The surface this binder covered was a largely helical face of a RiboL-PSP-HEPN domain-containing protein from Bacteroidota, where exposed aromatic and aliphatic side chains lay beside a polar, charged rim. The binder was a 68-residue minibinder that met it mainly through its first two helices.

Target: MNEKAKPTITEFFLEKVNNTYDKNGQHLIYNFFLIFSRFECALKESGYHNRSETKLQPDWDGFIISIRENFNPFTNQILEEAVNYLKNNPPKVQIFSDGNLEWKPRVGDINQPLINKLSLSIRDVRNNLFHGGKFNGNYKEDESRNYILLKSVIVVLQEWLSLNDTVKENFKNDI

Starting design: SKTFEDLNYSERLLVGLMLFMSEKNGGPISEEQFYRLFSDLLDSDKEEFAEIYEVYEEEYAELEAAQQ

Backbone model:
């Protein structure tokens, strides 16, 4: 009889919630949330925020303005593939229509720049995963799509850090 | 006093994130670090965050003790 290996934090989380995710998928999900949360903290520390006296929030639009002149999705193949994946396979959003919950493509301004569409998609990924709504209703998404989606988001976020030195330095500092 | 099983999906995810971060850092996450990093994920007040943090502390202590 072989003794069971001690569970990692990721395996412990799965045992407490459900058993449908593998270890690599869990690590990718956790890494995405840590990167995204640290990014938003760095935005606020860098002055990209709403100046609220009640609840300070990051200003993604202000950040995008700071980098859009230097953002080039064709800089390298890895970035180009990530941007193209997000552009062609954007996360869906949950809507309420005719008494039903549905998952639909985000309705956007056709004239909105690509970098702004990417910013909205990345925030949609965070919201869909955090609230567990990705699997509600008629929406289905397999593990390979989620894997590619999360990897693509991380690639874009890493590029965006490289384009703003203040945010990059605050991202690297200890919390 | 809440337990991990009393938490909803999003709250359990936050505890899991803090445990994951603690493992990577080799030490516990402070309540201040928790709030600064994750306060944007829930539309909740500081009292509710403190309850979730207490669940994390208990879980972390249990995992640390089991590794002795």

All structures and outcomes here are a model's predictions, plausible but unverified. Every replacement was in the binder, and each variant was compared with the incumbent, the best design up to then.

## Variant 1: L13→E, L14→F

With L13→E and L14→F, the predicted call was sharply reduced binding. Both helix 1 leucines had touched target F130, and L13 also met Y30 and F33. No reliable pose emerged. Burying a charge among aromatics was a likely cost, though the added bulk at 14 may have contributed.

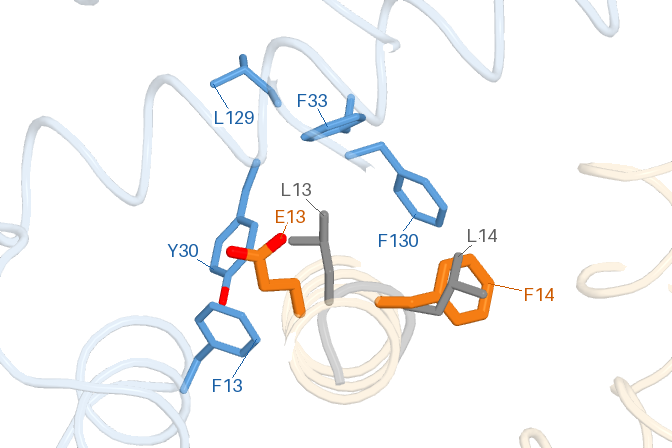
L13→E and L14→F overlaid on the earlier pose near target Y30, F33 and F130, with old side chains gray, new ones orange and target residues blue. Here and below, any dashes link polar atoms that lie close in one sampled model; the text follows the consensus of the predictions, so the two can differ.

## Variant 2: K24→L, S30→T

For the K24→L, S30→T variant, predicted binding strength grew, making it the incumbent. K24, in helix 1, had made no lasting contact, whereas leucine grazed target L34. Loop position 30 had no steady partner either way. Leucine may have suited the greasy surface better, but such light contact explained little.

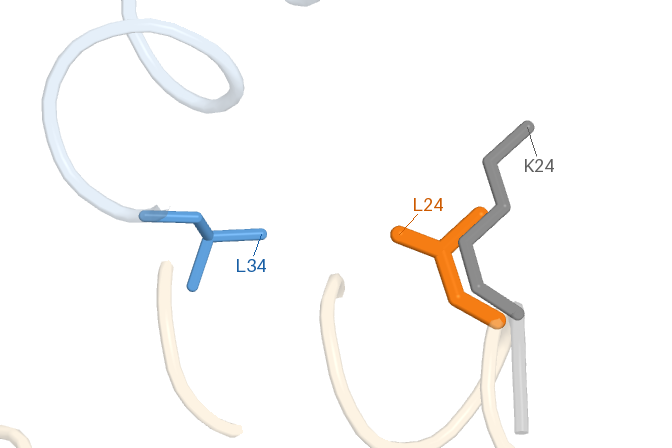
K24→L with target L34.

## Variant 3: S39→D, D40→N

When S39→D and D40→N were tried, binding dropped steeply, per the model. In helix 2, S39 had brushed target K44 and K55, while D40 formed a salt bridge with K44 but sat near the like-charged target E40. The variant had no dependable pose, leaving the cause unresolved.

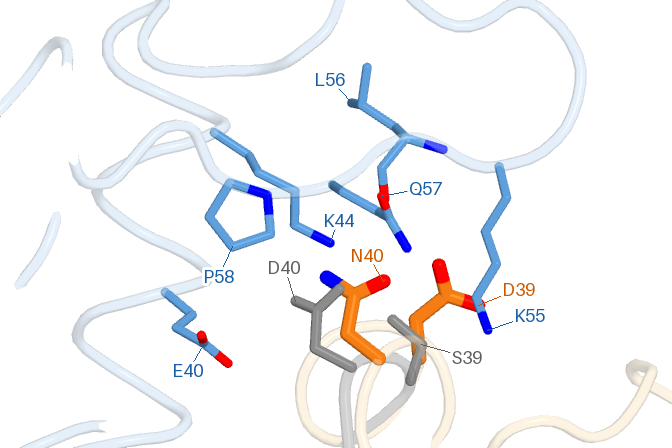
S39→D and D40→N overlaid on the earlier pose near target E40, K44 and K55.

## Variant 4: F20→L, E59→A

Introducing F20→L and E59→A gave a large decline in predicted binding. The F20 ring in helix 1 had spanned target H27, Y30, N31 and L34; leucine reached only L34. In helix 3, alanine gave up the salt bridge from E59 to target K16. Either loss could have mattered.

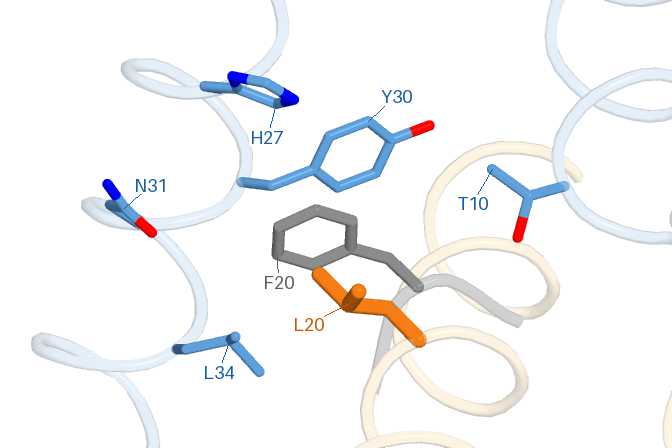
F20→L with target H27, Y30, N31 and L34.

## Variant 5: F20→L, Q33→K

The pairing of F20→L and Q33→K greatly weakened predicted affinity. Leucine kept target Y30 and L34 but again missed H27 and N31. In helix 2, lysine still touched target I175 but lacked glutamine's hydrogen bond to its backbone. Both F20→L variants suggested a need for the broad ring, although neither isolated it.

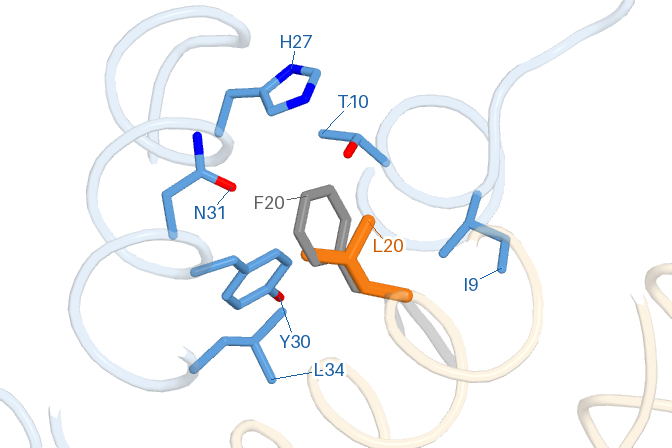
F20→L with target H27, Y30, N31 and L34.

## Variant 6: Y9→L, Q33→R

For Y9→L with Q33→R, the predicted call was much poorer binding. Y9, in helix 1, had hydrogen-bonded to the backbone of target L129 and F135 and rested against the neighbouring loop. Leucine, shorter and without a hydroxyl, held none of this. Arginine preserved the I175 contacts, so position 9 was the likelier cause.

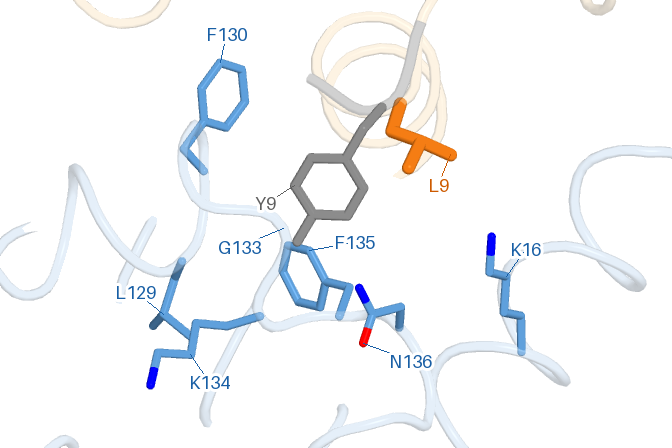
Y9→L with target L129, G133, F135 and N136.

## Variant 7: G16→Q, L17→I, D40→N

With G16→Q, L17→I and D40→N, modelled binding strength grew, and all three were carried forward. The pose shifted. In helix 1, Q16 lay against target Y30, which glycine had only skimmed, and I17 added L34 to its Y30 and F33 contacts.

N40 traded the salt bridge for hydrogen bonds to target K44, Q57 and the L56 backbone. A neutral amide can donate and accept hydrogen bonds without repelling target E40, which plausibly helped. Its presence here also cast suspicion on S39→D in variant 3.

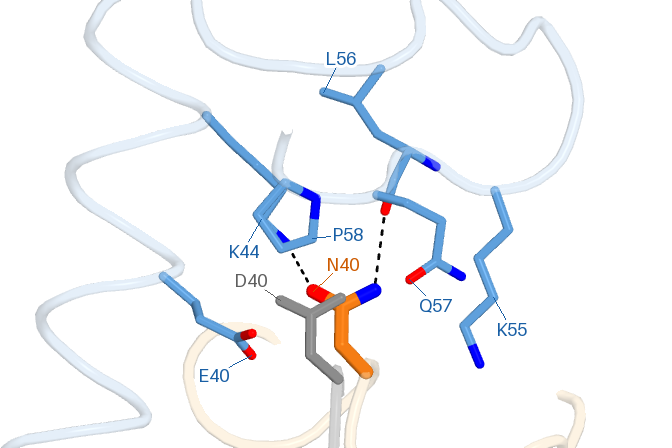
D40→N with target E40, K44, L56 and Q57.

## Variant 8: M21→R

M21→R was tried alone, and binding fell heavily, per the model. Both side chains reached target L34 from helix 1, so the contacts did not explain it. Arginine's charge was presumably unwelcome beside that hydrophobic residue.

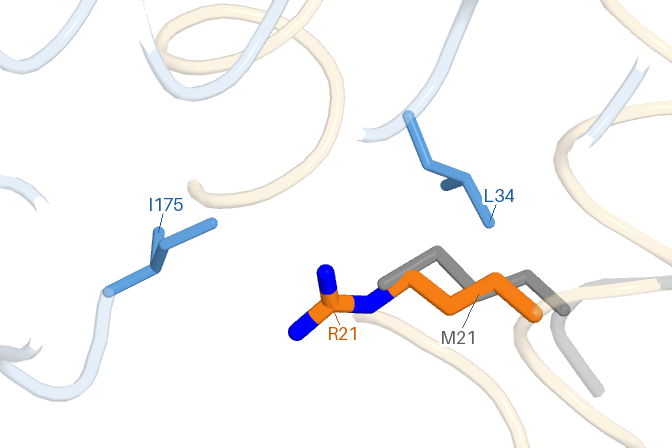
M21→R with target L34 and I175.

## Variant 9: L24→I, L37→F

Introducing L24→I and L37→F brought a steep decline in expected binding. I24 picked up target F12. In helix 2, F37 kept target R38 and I175 but exchanged S37 for C41. The ring may have fitted poorly where leucine had nestled, though the two effects could not be separated.

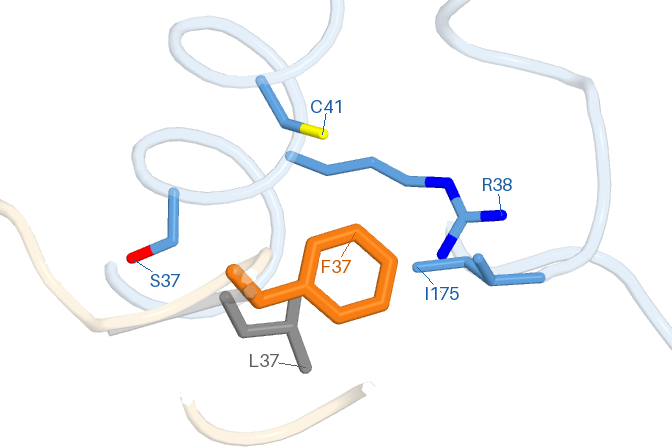
L37→F with target S37, R38, C41 and I175.

## Variant 10: I17→S, L41→Y

Together, I17→S and L41→Y severely weakened predicted affinity. Serine, small and polar, lost target Y30. In helix 2, tyrosine kept leucine's contacts with target R126 and F130, added F33 and hydrogen-bonded to S37. However, the pose moved, and binder S39 and N40 lost their bonds to the target backbone.

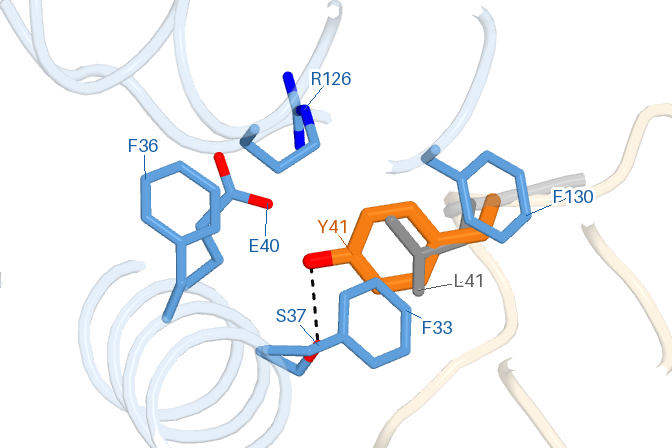
L41→Y with target F33, S37, R126 and F130, the old binder overlaid on the new pose.

## Variant 11: E58→Q

The predicted call on E58→Q was enhanced binding, and it became the incumbent. Neither residue at this helix 3 position contacted the target steadily, so any effect was probably indirect. Elsewhere, binder S39 gained a hydrogen bond to target K44, F38 regained L34, and R36 swapped its E45 salt bridge for a bond to the I175 backbone.

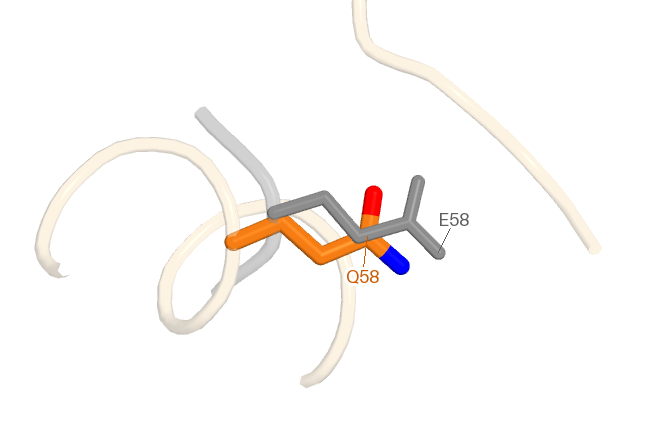
E58→Q, with no target residue near enough to draw.

## Variant 12: L41→Y

For L41→Y alone, computed binding strength shrank. Tyrosine retained target F33, R126 and F130 and again bonded to S37, but binder M21 lost target I9 and F38 lost L34. The larger ring apparently disturbed more than its hydrogen bond repaid. The milder drop suggested that I17→S had also hurt variant 10.

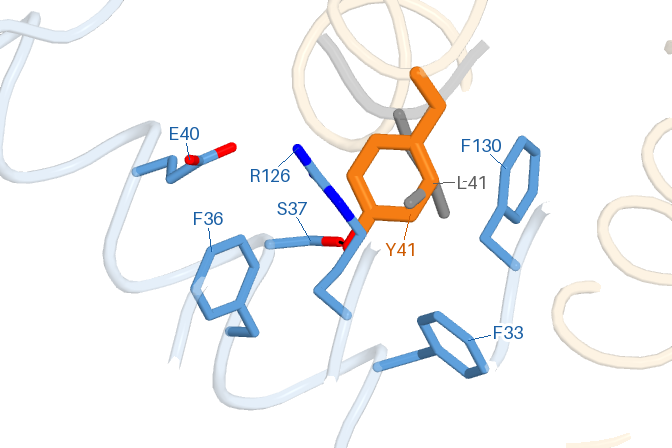
L41→Y with target F33, S37, R126 and F130.

## Variant 13: S10→W

When S10→W was tried, binding dropped sharply, per the model. Serine in helix 1 had hydrogen-bonded to the backbone of target F130. Tryptophan leaned on F130 and H131 without that bond, and binder N40 lost its bonds to L56 and Q57. A small hydrogen-bond donor seemed to fit better than a bulky ring.

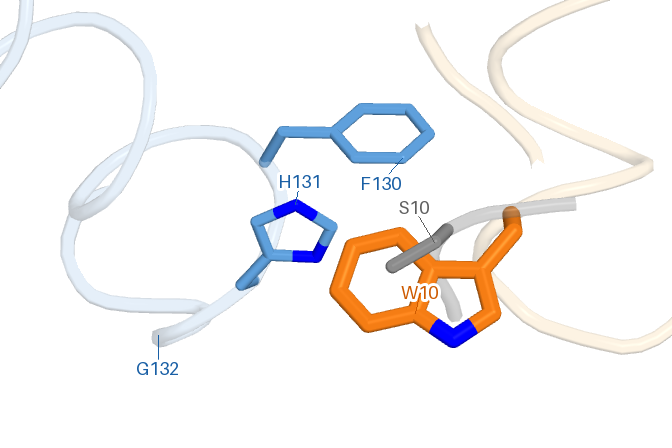
S10→W with target F130, H131 and G132.

## Variant 14: R12→Q, Q67→K

Introducing R12→Q and Q67→K led to a decline in predicted binding. These positions, in helices 1 and 3, had no steady target contact before or after. Binder S39 lost its bond to target K44 while other contacts appeared, leaving no clear explanation.

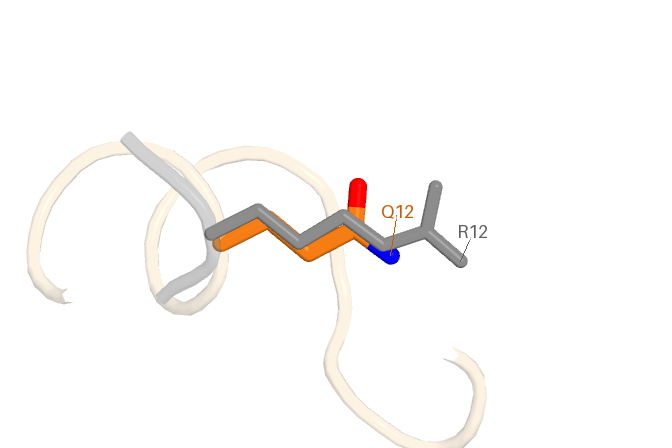
R12→Q, with no target residue near enough to draw.

## Variant 15: Q16→G

The reversion Q16→G greatly weakened modelled affinity. Glycine gave up target Y30, the pose shifted, and binder L14, M21 and L24 lost target F130, I9 and F12, respectively. Glutamine probably helped seat helix 1, both through its contact and by favoring a helix more than glycine does.

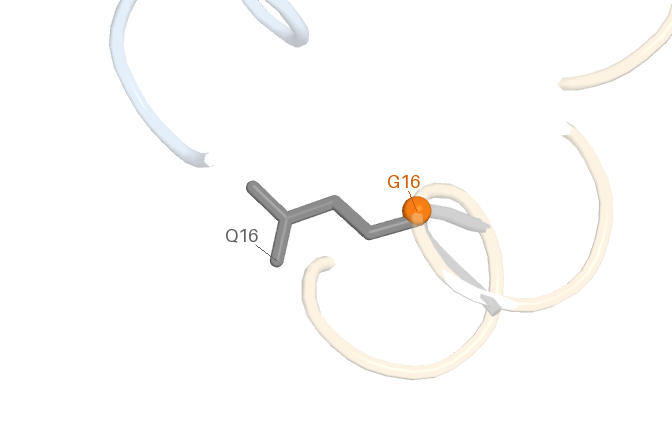
Q16→G, the old binder overlaid on the new pose, with no target residue near enough to draw.

## Variant 16: I17→L, L24→Q, N40→D

With I17→L, L24→Q and N40→D, the predicted call was reduced binding. L17 lost target L34, and Q24 kept F12 but lost K16. D40 restored the K44 salt bridge, yet faced target E40 again and lacked the bonds to L56 and Q57. This fitted the reading of variant 7 without singling out one replacement.

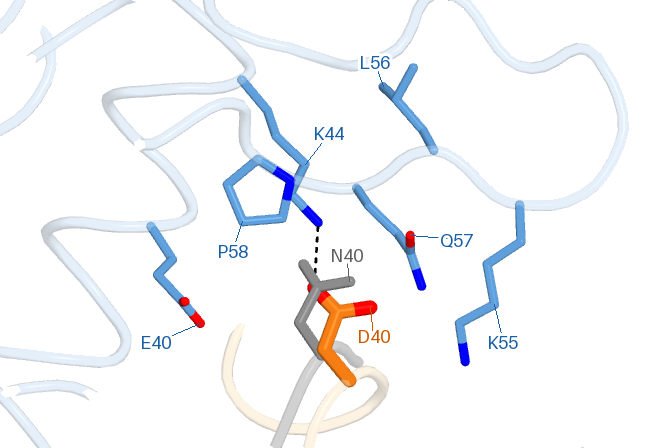
N40→D with target E40, K44, L56 and Q57.

## Variant 17: L13→S, Q16→V, L42→E

For the L13→S, Q16→V, L42→E variant, predicted binding strength shrank drastically, and no trustworthy pose remained. L13 had touched target Y30, F33 and F130, Q16 had met Y30, and loop residue L42 had rested on F130. Replacing both leucines with polar residues probably stripped the aromatic patch of its partners; valine's share was unknown.

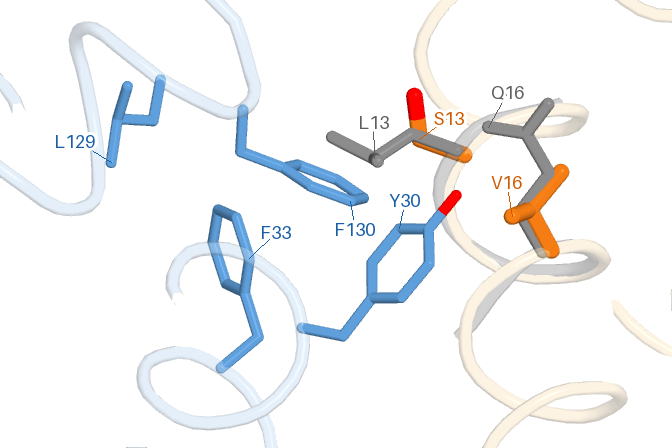
L13→S and Q16→V overlaid on the earlier pose near target Y30, F33 and F130.

## What the predictions favor

The overall best was variant 11, carrying G16→Q, L17→I, K24→L, S30→T, D40→N and E58→Q. Its predicted binding was far better than the start's, and its interface was modelled with confidence.

Final design: SKTFEDLNYSERLLVQIMLFMSELNGGPITEEQFYRLFSNLLDSDKEEFAEIYEVYEQEYAELEAAQQ

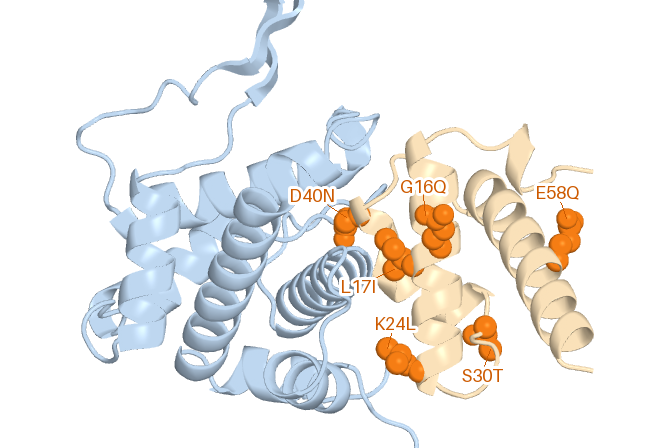
The final complex, target pale blue and binder pale orange, with side chains that differ from the start as orange spheres.

The predictions favored hydrophobic cover for target Y30, F33, L34 and F130, supplied by binder L13, L14, I17, M21, F38, L41 and L42, with an aromatic ring at 20 and glutamine at 16. Leucines at 24 and 37 extended that cover toward target F12 and I175.

Around the edge, they favored neutral hydrogen-bonding side chains: binder S10 for the target F130 backbone, Q33 for the I175 backbone, and S39 and N40 for K44 and the loop from K55 to Q57.

The clearest things to avoid, each tested alone, were tryptophan at 10, glycine at 16, arginine at 21 and tyrosine at 41. Combined replacements also argued, less firmly, against polar residues at 13, 17 and 42, leucine at 9 or 20, phenylalanine at 37, and acids at 39 or 40.